Q: The target is a DUF35 domain-containing protein, with this sequence: MEKSILGYKCTKCAQVHYPNRTLCRKCGHNEFTTLPLPKSGKLLTFTHLYTLPADFEVTSIGLGIVELDGGTRITGQLEIEKPEIGMKVRGDVKMVRNDGYNNYYGMVFYRA

The starting minibinder is: GYRARQLRPPNSLELKGGEVAYLFAFQVVDGDEIFEAAVLAIYNKKTRRIEANVWVLDSYGNLYEIMDYNSKLFKFLVAEARRIIEQ

Predicted complex (target, then binder):
């Protein structure tokens, strides 16, 4: 089943936000409509986080800021071996957490 | 309380309209716990407004985004990022 991440478009100035905000960051308005966010864009910047598993192997997880087509910026995990600033990326919505009661979904990014 | 140390220099990218994308990687210490976190921020140089997302990689290897923007950890890490940007 394919999922979408929803953006929140200010009804006054059309600025699209993610996640939902009480006030538009551009104009201060307090009403929004929703729309599916695009699943493609460009990678603005990225980093890696590292952990030491119990067996002392180091693993890395990539994270990035992506400017989606249309200009909305979101963050997500990267599944990209050699990420580069400005790289075109495509997103897939995946279940990133399950607490036994709720499924939580996020965008994971791949090389386009 | 929390203490944080930058793991490496932050990545940054100048954007249009006086904004800068910053990405920080921190080691965080909370009592006996040590873990890594990232602050992914858009900083507006004109208004000094910051919009940030915070991701945690906990000591068990679980990656998650902090969704409660009023939590102590979120506020602490965003404040650390702002301090570094503005020093």
């Amino acid at each position: 089943m394919e999922k979408s991440i929803l953006g929140y478009k200010c009804t006054k100035c059309a600025q699209v936000h993610y996640p939902n905000r009480t006030l538009c960051r551009k104009c201060g308005h307090n009403e929004f409509t929703t729309l599916p966010l695009p699943k493609s864009g460009k990678l603005l910047t990225f980093t890696h986080l590292y952990t030491l598993p119990a067996d002392f192997e180091v693993t890395s997880i990539g994270l990035g800021i992506v400017e989606l087509d249309g200009g909305t910026r979101i963050t997500g995990q990267l599944e990209i071996e050699k990420p580069e600033i400005g790289m075109k990326v495509r997103g897939d919505v995946k279940m990133v957490r399950n607490d036994g009661y709720n499924n939580y979904y996020g965008m994971v990014f791949y090389r386009a | 309380g929390y203490r944080a140390r930058q793991l490496r220099p932050p990545n940054s990218l100048e954007l249009k309209g006086g904004e800068v994308a910053y990405l920080f990687a921190f080691q965080v210490v909370d009592g006996d716990e040590i873990f890594e976190a990232a602050v992914l921020a858009i900083y507006n140089k004109k208004t000094r407004r910051i919009e940030a997302n915070v991701w945690v990689l906990d000591s068990y290897g679980n990656l998650y985004e902090i969704m409660d923007y009023n939590s102590k950890l979120f506020k602490f890490l965003v404040a650390e990022a702002r301090r570094i940007i503005e020093q």

A: All structures and outcomes here are computed predictions, plausible but not confirmed by measurement.

Q: After L23→Y and L57→I, does the binder bind more or less avidly?

A: Far less avidly, the predictions say, so the start remains the current lead. Both strand positions cover less of the target: residue 23 loses T45, and residue 57 loses Y50 and I61. Binder N11 also loses its hydrogen bond to the target's F46 backbone. Tyrosine may crowd this strand, though either substitution could be responsible.

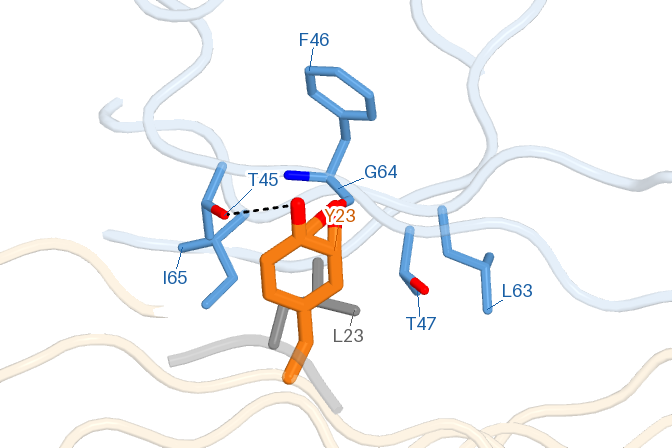
L23→Y, with the old side chain gray, the new one orange, and target residues including T45, F46 and T47 blue. Throughout, dashed lines are the polar contacts of just the one model drawn; the text follows the consensus of the predictions, so the two can differ.

Q: Is a design with N11→Q, S59→Y and L63→Y a downgrade from the current lead?

A: Yes, a predicted downgrade. Binder Q11 keeps the hydrogen bond to target F46, and loop residue Y59 reaches target L52 and P53. Binder Y63 hydrogen-bonds to target Q77 but leaves target L63. That lost hydrophobic contact might outweigh the gains, but its effect is not isolated.

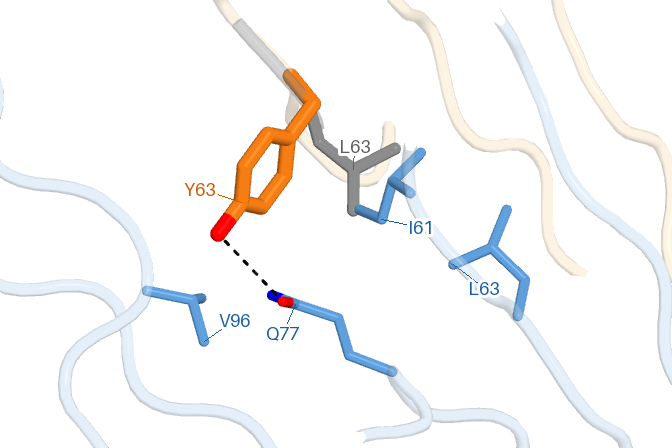
Binder L63→Y beside target I61, L63 and Q77.

Q: Suppose R8→L and I42→W are present. Is this a poorer binder?

A: Yes, it is modelled as poorer. Leucine cannot reproduce the loop arginine's hydrogen bonds to target T47 and the H48 backbone. Tryptophan, perhaps too large for its strand position, loses isoleucine's contacts with target I65 and R73. Salt bridges to target R73 and R21 disappear too.

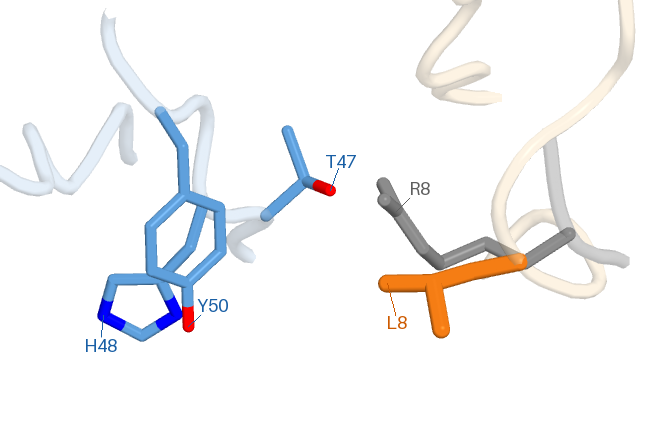
R8→L near target T47, H48 and Y50.

Q: Is the target bound less tightly after L13→V and D58→Q?

A: No, about equally tightly in the prediction, so the lead stands. Valine keeps target L44 and trades I85 for T45, while binder Q58 only grazes target T51. A smaller hydrophobic side chain seems adequate at strand position 13.

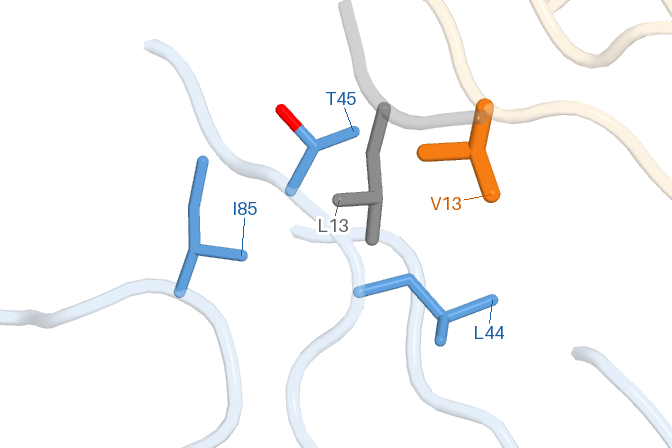
L13→V alongside target L44, T45 and I85.

Q: Do I42→Q and W55→E strengthen the binder's hold?

A: No, predicted binding stays roughly where it is, and neither is kept. Glutamine gives up the hydrophobic contact with target I65. Glutamate loses target G76 but, like tryptophan, touches L63 and hydrogen-bonds to T75. New contacts elsewhere, including a hydrogen bond from binder N11 to target T45, may compensate.

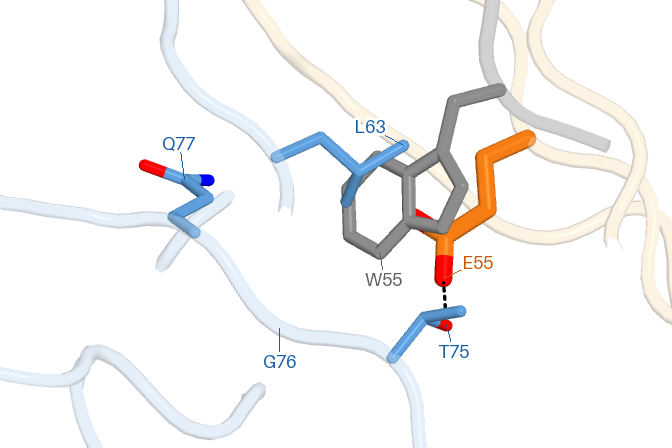
W55→E with target L63, T75 and G76.

Q: What should we expect from L63→R in the binder?

A: Expect roughly unchanged binding, and the same lead. Arginine stays against target I61, probably through its hydrocarbon stem, and exchanges contacts with target L63 and Q77 for a hydrogen bond to the S60 backbone. The trade looks even.

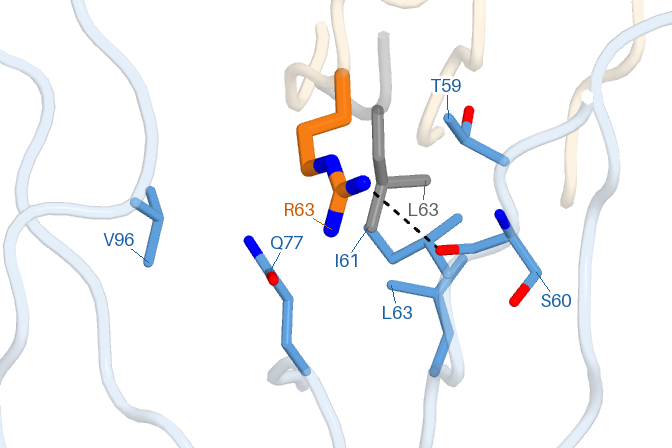
Binder L63→R among target S60, I61, L63 and Q77.

Q: With L23→H, A41→P and R49→Y, is binding more or less avid?

A: More avid, by prediction, and this design becomes the current lead. Histidine still lies along target T45, F46 and T47, and hydrogen-bonds to the F46 backbone as binder N11 lets go of it. Binder Y49 rests against target R25, while P41, like alanine, only brushes target I65. Binder M67 and Y69 also settle against target P19 and R21, respectively. No single substitution can take the credit.

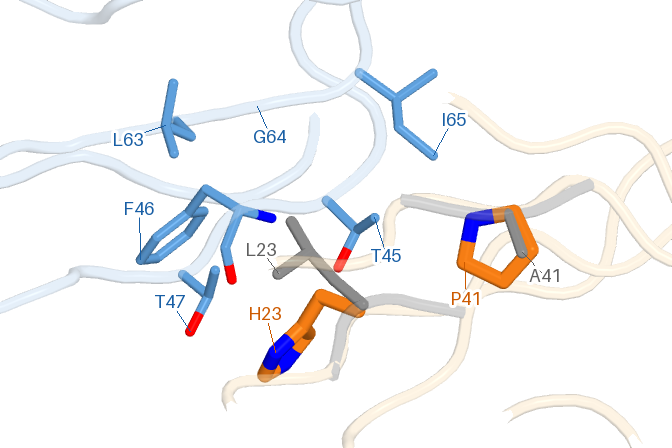
L23→H and A41→P with target T45, F46, T47 and I65.

Q: Should Y49→L with N53→D count as a downgrade?

A: No, as a predicted upgrade, and both enter the current lead. Leucine gives up tyrosine's contact with target R25. Further along that binder strand, aspartate keeps asparagine's contact with target T75, adds a hydrogen bond to it, and forms salt bridges with target R21 and R25. Binder E51 loses its bridges to those arginines, while binder E65 gains one to R21. A negative charge at 53 seems well placed for this positively charged loop.

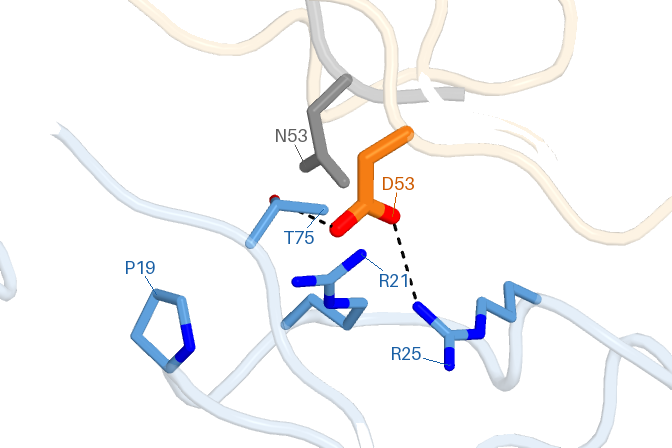
N53→D with target R21, R25 and T75.

Q: Would L15→M and E51→F make it a poorer binder?

A: No, it is predicted to be about as good, and the lead is unchanged. Methionine keeps target L44 and extends to R73, while phenylalanine keeps target K26 and adds R25. Extra contact with these flexible, charged side chains apparently brings little.

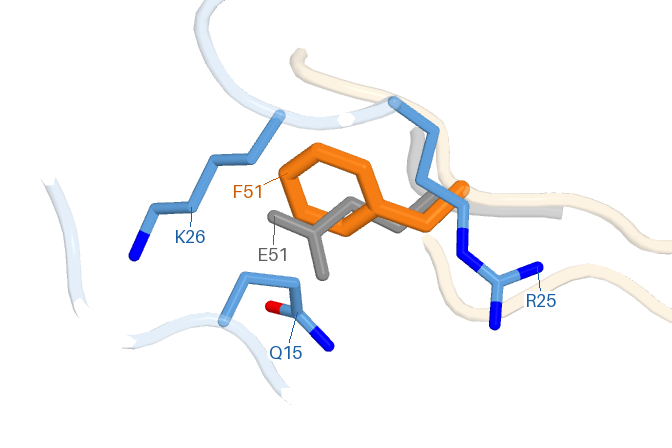
E51→F near target Q15, R25 and K26.

Q: Is the target held less tightly after R8→N, L13→K and P41→A?

A: No, computed binding is about as tight, and none is carried forward. Asparagine loses arginine's contacts with target H48 and Y50, lysine keeps target I85 but not L44, and residue 41 still just skims target I65. The lost contacts look dispensable here, as does the proline.

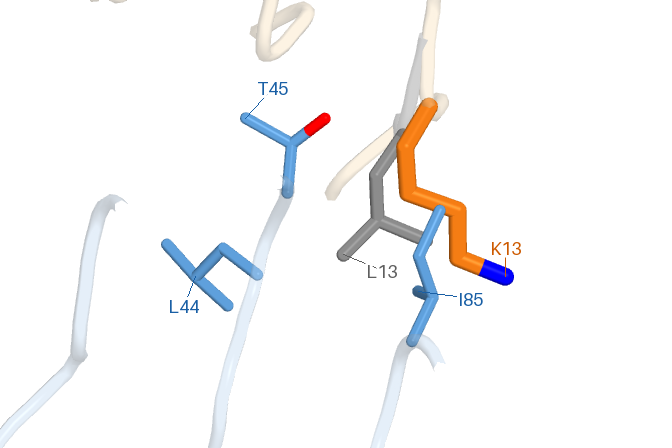
L13→K beside target L44, T45 and I85.

Q: Do I42→Y, D53→Q and M67→W strengthen the grip on the target?

A: No, predicted binding gets much weaker. Tyrosine preserves the contacts with target I65 and R73. Neutral glutamine still hydrogen-bonds to target T75 but cannot form aspartate's salt bridges, and the loop tryptophan loses methionine's hold on target P19 and R21. Binder E65 loses its bridge to R21 as well. Together, these changes probably loosen the hold on the target's arginine loop.

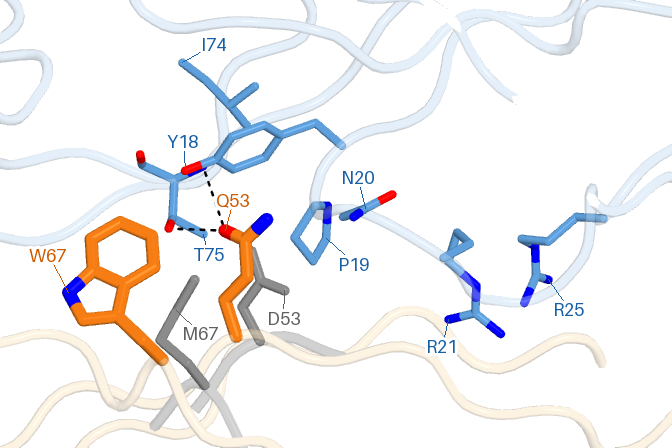
D53→Q and M67→W with target Y18, P19, R21, R25 and T75.

Q: What would you expect from L40→Y?

A: Expect weaker binding, most likely. This strand leucine sits against target L63, G64, I65 and T75. Tyrosine keeps them all and adds hydrogen bonds to the target backbone at T47 and L63. However, binder I42 loses target R73 and binder W55 loses target G76, suggesting that the larger ring displaces its neighbours.

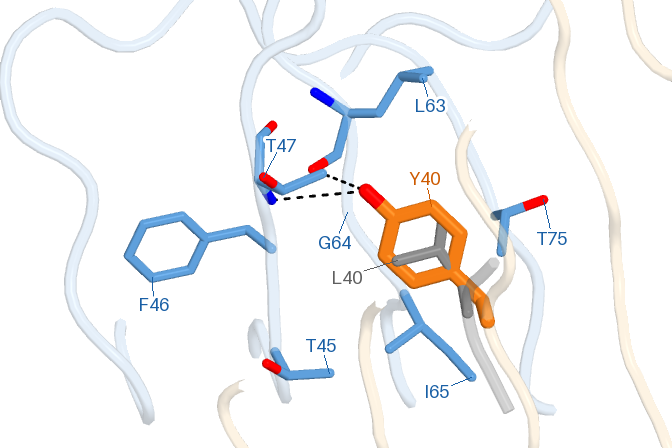
L40→Y amid target T47, L63, G64, I65 and T75.

Q: Does P41→V leave the binder more or less avid?

A: Less avid, according to the model. Both residues make only glancing contact with target I65, so direct contacts don't explain it. Binder W55 fits less closely against target T75, which might reflect a shift in the binder's strands.

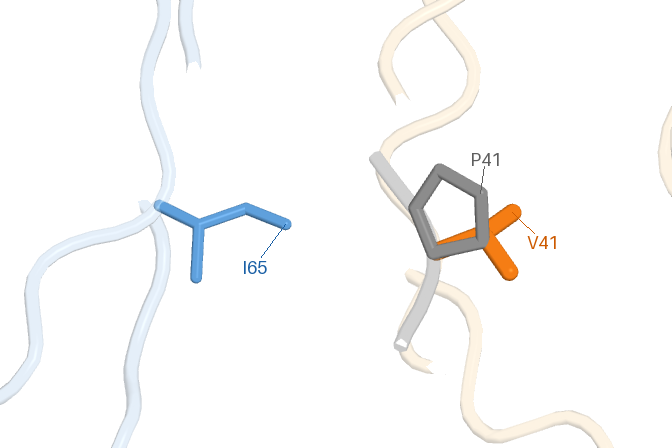
P41→V next to target I65.

Q: Is H23→Y a step down from the current lead?

A: Yes, a predicted step down. Tyrosine still covers target T45, F46 and T47 but lacks histidine's hydrogen bond to the backbone. Nearby, binder L40 loses target L63 and G64, and binder I42 loses target R73. The ring may be too bulky this close to the target strand.

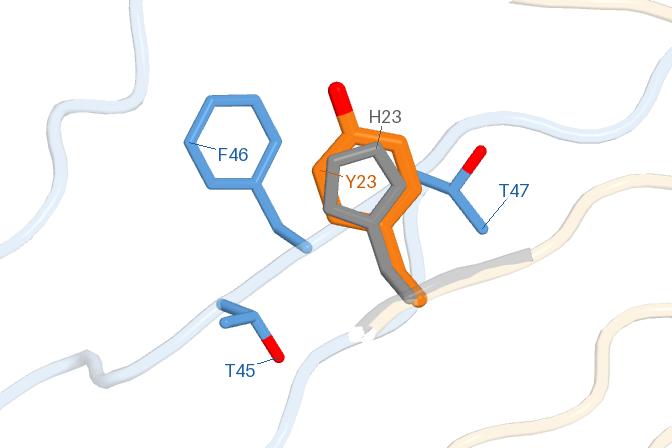
H23→Y facing target T45, F46 and T47.

Q: Suppose D53→Q is the only substitution. Does the binder become poorer?

A: Yes, poorer in the prediction. Glutamine hydrogen-bonds to target T75 and touches Y18, but the salt bridges from this position to target R21 and R25 vanish. Binder E65, M67 and Y69 also lose interactions with R21. Binder E51 resumes bridging both arginines without making up the loss, which suggests that the charge's placement matters.

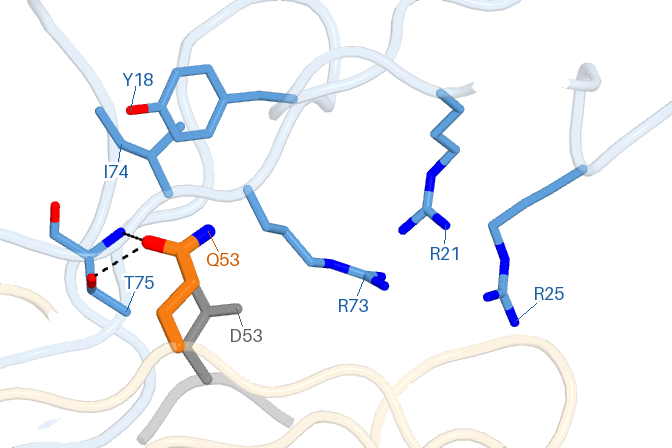
D53→Q with target Y18, R21, R25 and T75.

Q: Is the target bound less tightly after A21→L?

A: Yes, far less tightly, as modelled. This strand alanine sits at the edge of contact with target L44, T45 and I65. Leucine presses against L44 and T45, but binder L13, L15 and L40 lose target I85, L44 and L63, respectively. The added bulk probably wedges the surfaces apart.

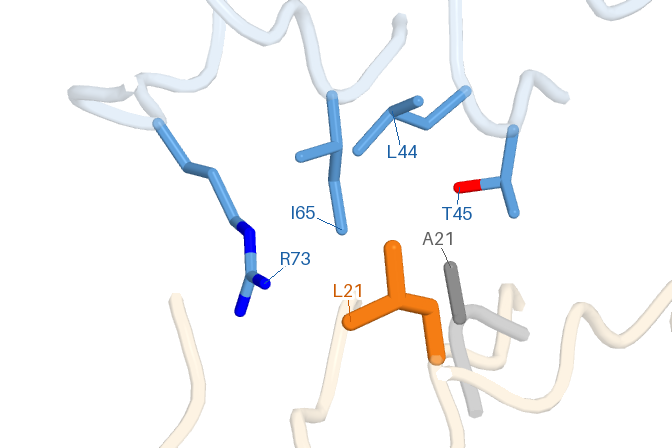
A21→L near target L44, T45 and I65.

Q: Does H23→A strengthen the binder's hold?

A: Yes, predicted binding strengthens, and this becomes the current lead. Alanine still meets target T45, F46 and T47. Histidine's hydrogen bond goes, but binder N11 now hydrogen-bonds to the target's F46 backbone and, through its own backbone, to T45. Binder R8 also bonds to target T47. A small side chain may let the strands sit closer, outweighing binder L40's loss of target L63 and G64.

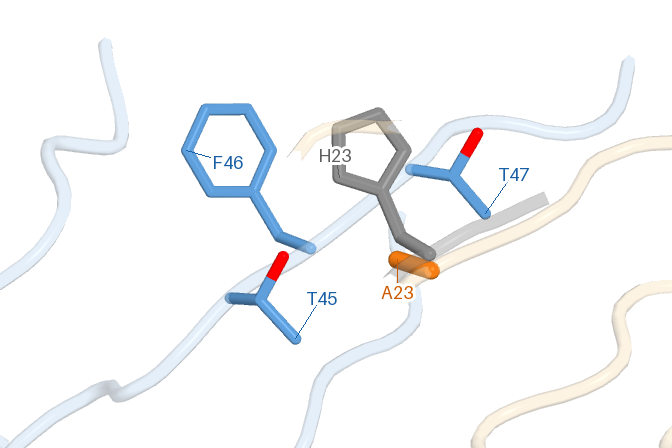
H23→A facing target T45, F46 and T47.

Q: What should we expect with N11→F and Y69→D?

A: Expect much the same binding, so neither is kept. Binder F11 retains the main-chain hydrogen bond to target T45 and replaces the side-chain bond with nonpolar contact to target F46 and I85. Loop residue D69 trades tyrosine's interactions with target R21 for a salt bridge to R25. Gains and losses seem to balance.

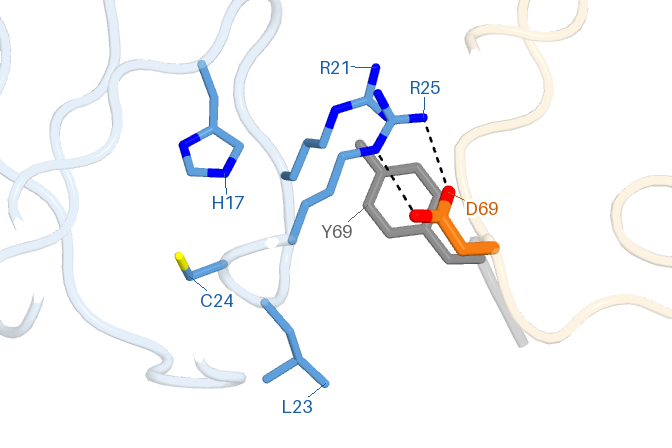
Y69→D near target R21 and R25.

Q: After E51→Q, is binding more or less avid?

A: Apparently neither; predicted binding looks unchanged, and the lead stays. Glutamate here only grazes target Q15, R25 and K26, and glutamine leans on R25. With binder D53 pairing with the arginines, the charge at 51 seems unnecessary.

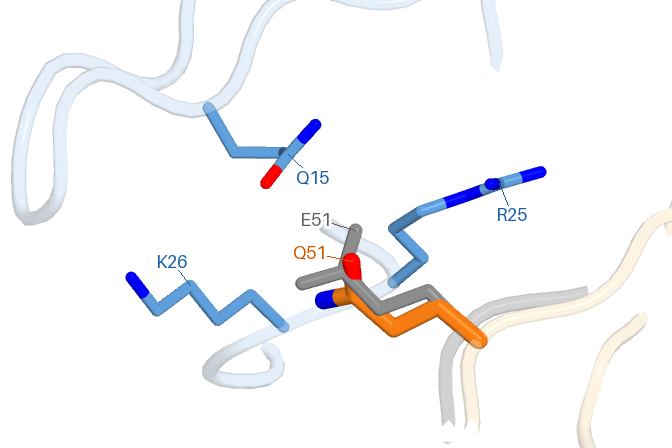
E51→Q beside target Q15, R25 and K26.

Q: Which design ranks best overall?

A: The one carrying L23→A, A41→P, R49→L and N53→D relative to the start. It is predicted to bind far better than the starting design, with a confidently modelled interface. Its sequence is: GYRARQLRPPNSLELKGGEVAYAFAFQVVDGDEIFEAAVLPIYNKKTRLIEADVWVLDSYGNLYEIMDYNSKLFKFLVAEARRIIEQ

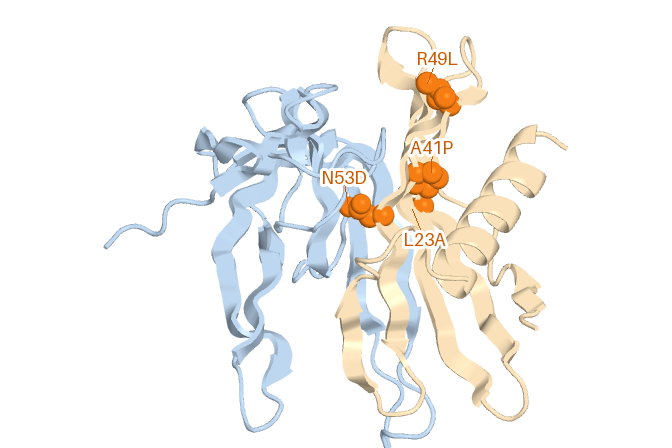
The whole final complex, with the target pale blue, the binder pale orange, and side chains that differ from the start as orange spheres.

Q: What does this target want from a binder?

A: The predictions favor aspartate at binder position 53, reaching target R21, R25 and T75, with binder E65, M67 and Y69 gathered around the same target loop. Opposite the target strand from L44 to T47, they favor alanines at 21 and 23, which appear to leave room for hydrogen bonds from binder R8 and N11. Binder L40, I42, W55, L57 and L63 supply hydrophobic cover across target L49, I61, L63, I65 and T75.

Binder positions 11, 13, 15 and 51 look tolerant, and even 42, 55 and 63 accept some polar replacements. The predictions argue against neutral glutamine at 53, valine at 41, and added bulk at 21, 23 or 40, where a larger side chain can keep or gain contacts while its neighbours lose theirs.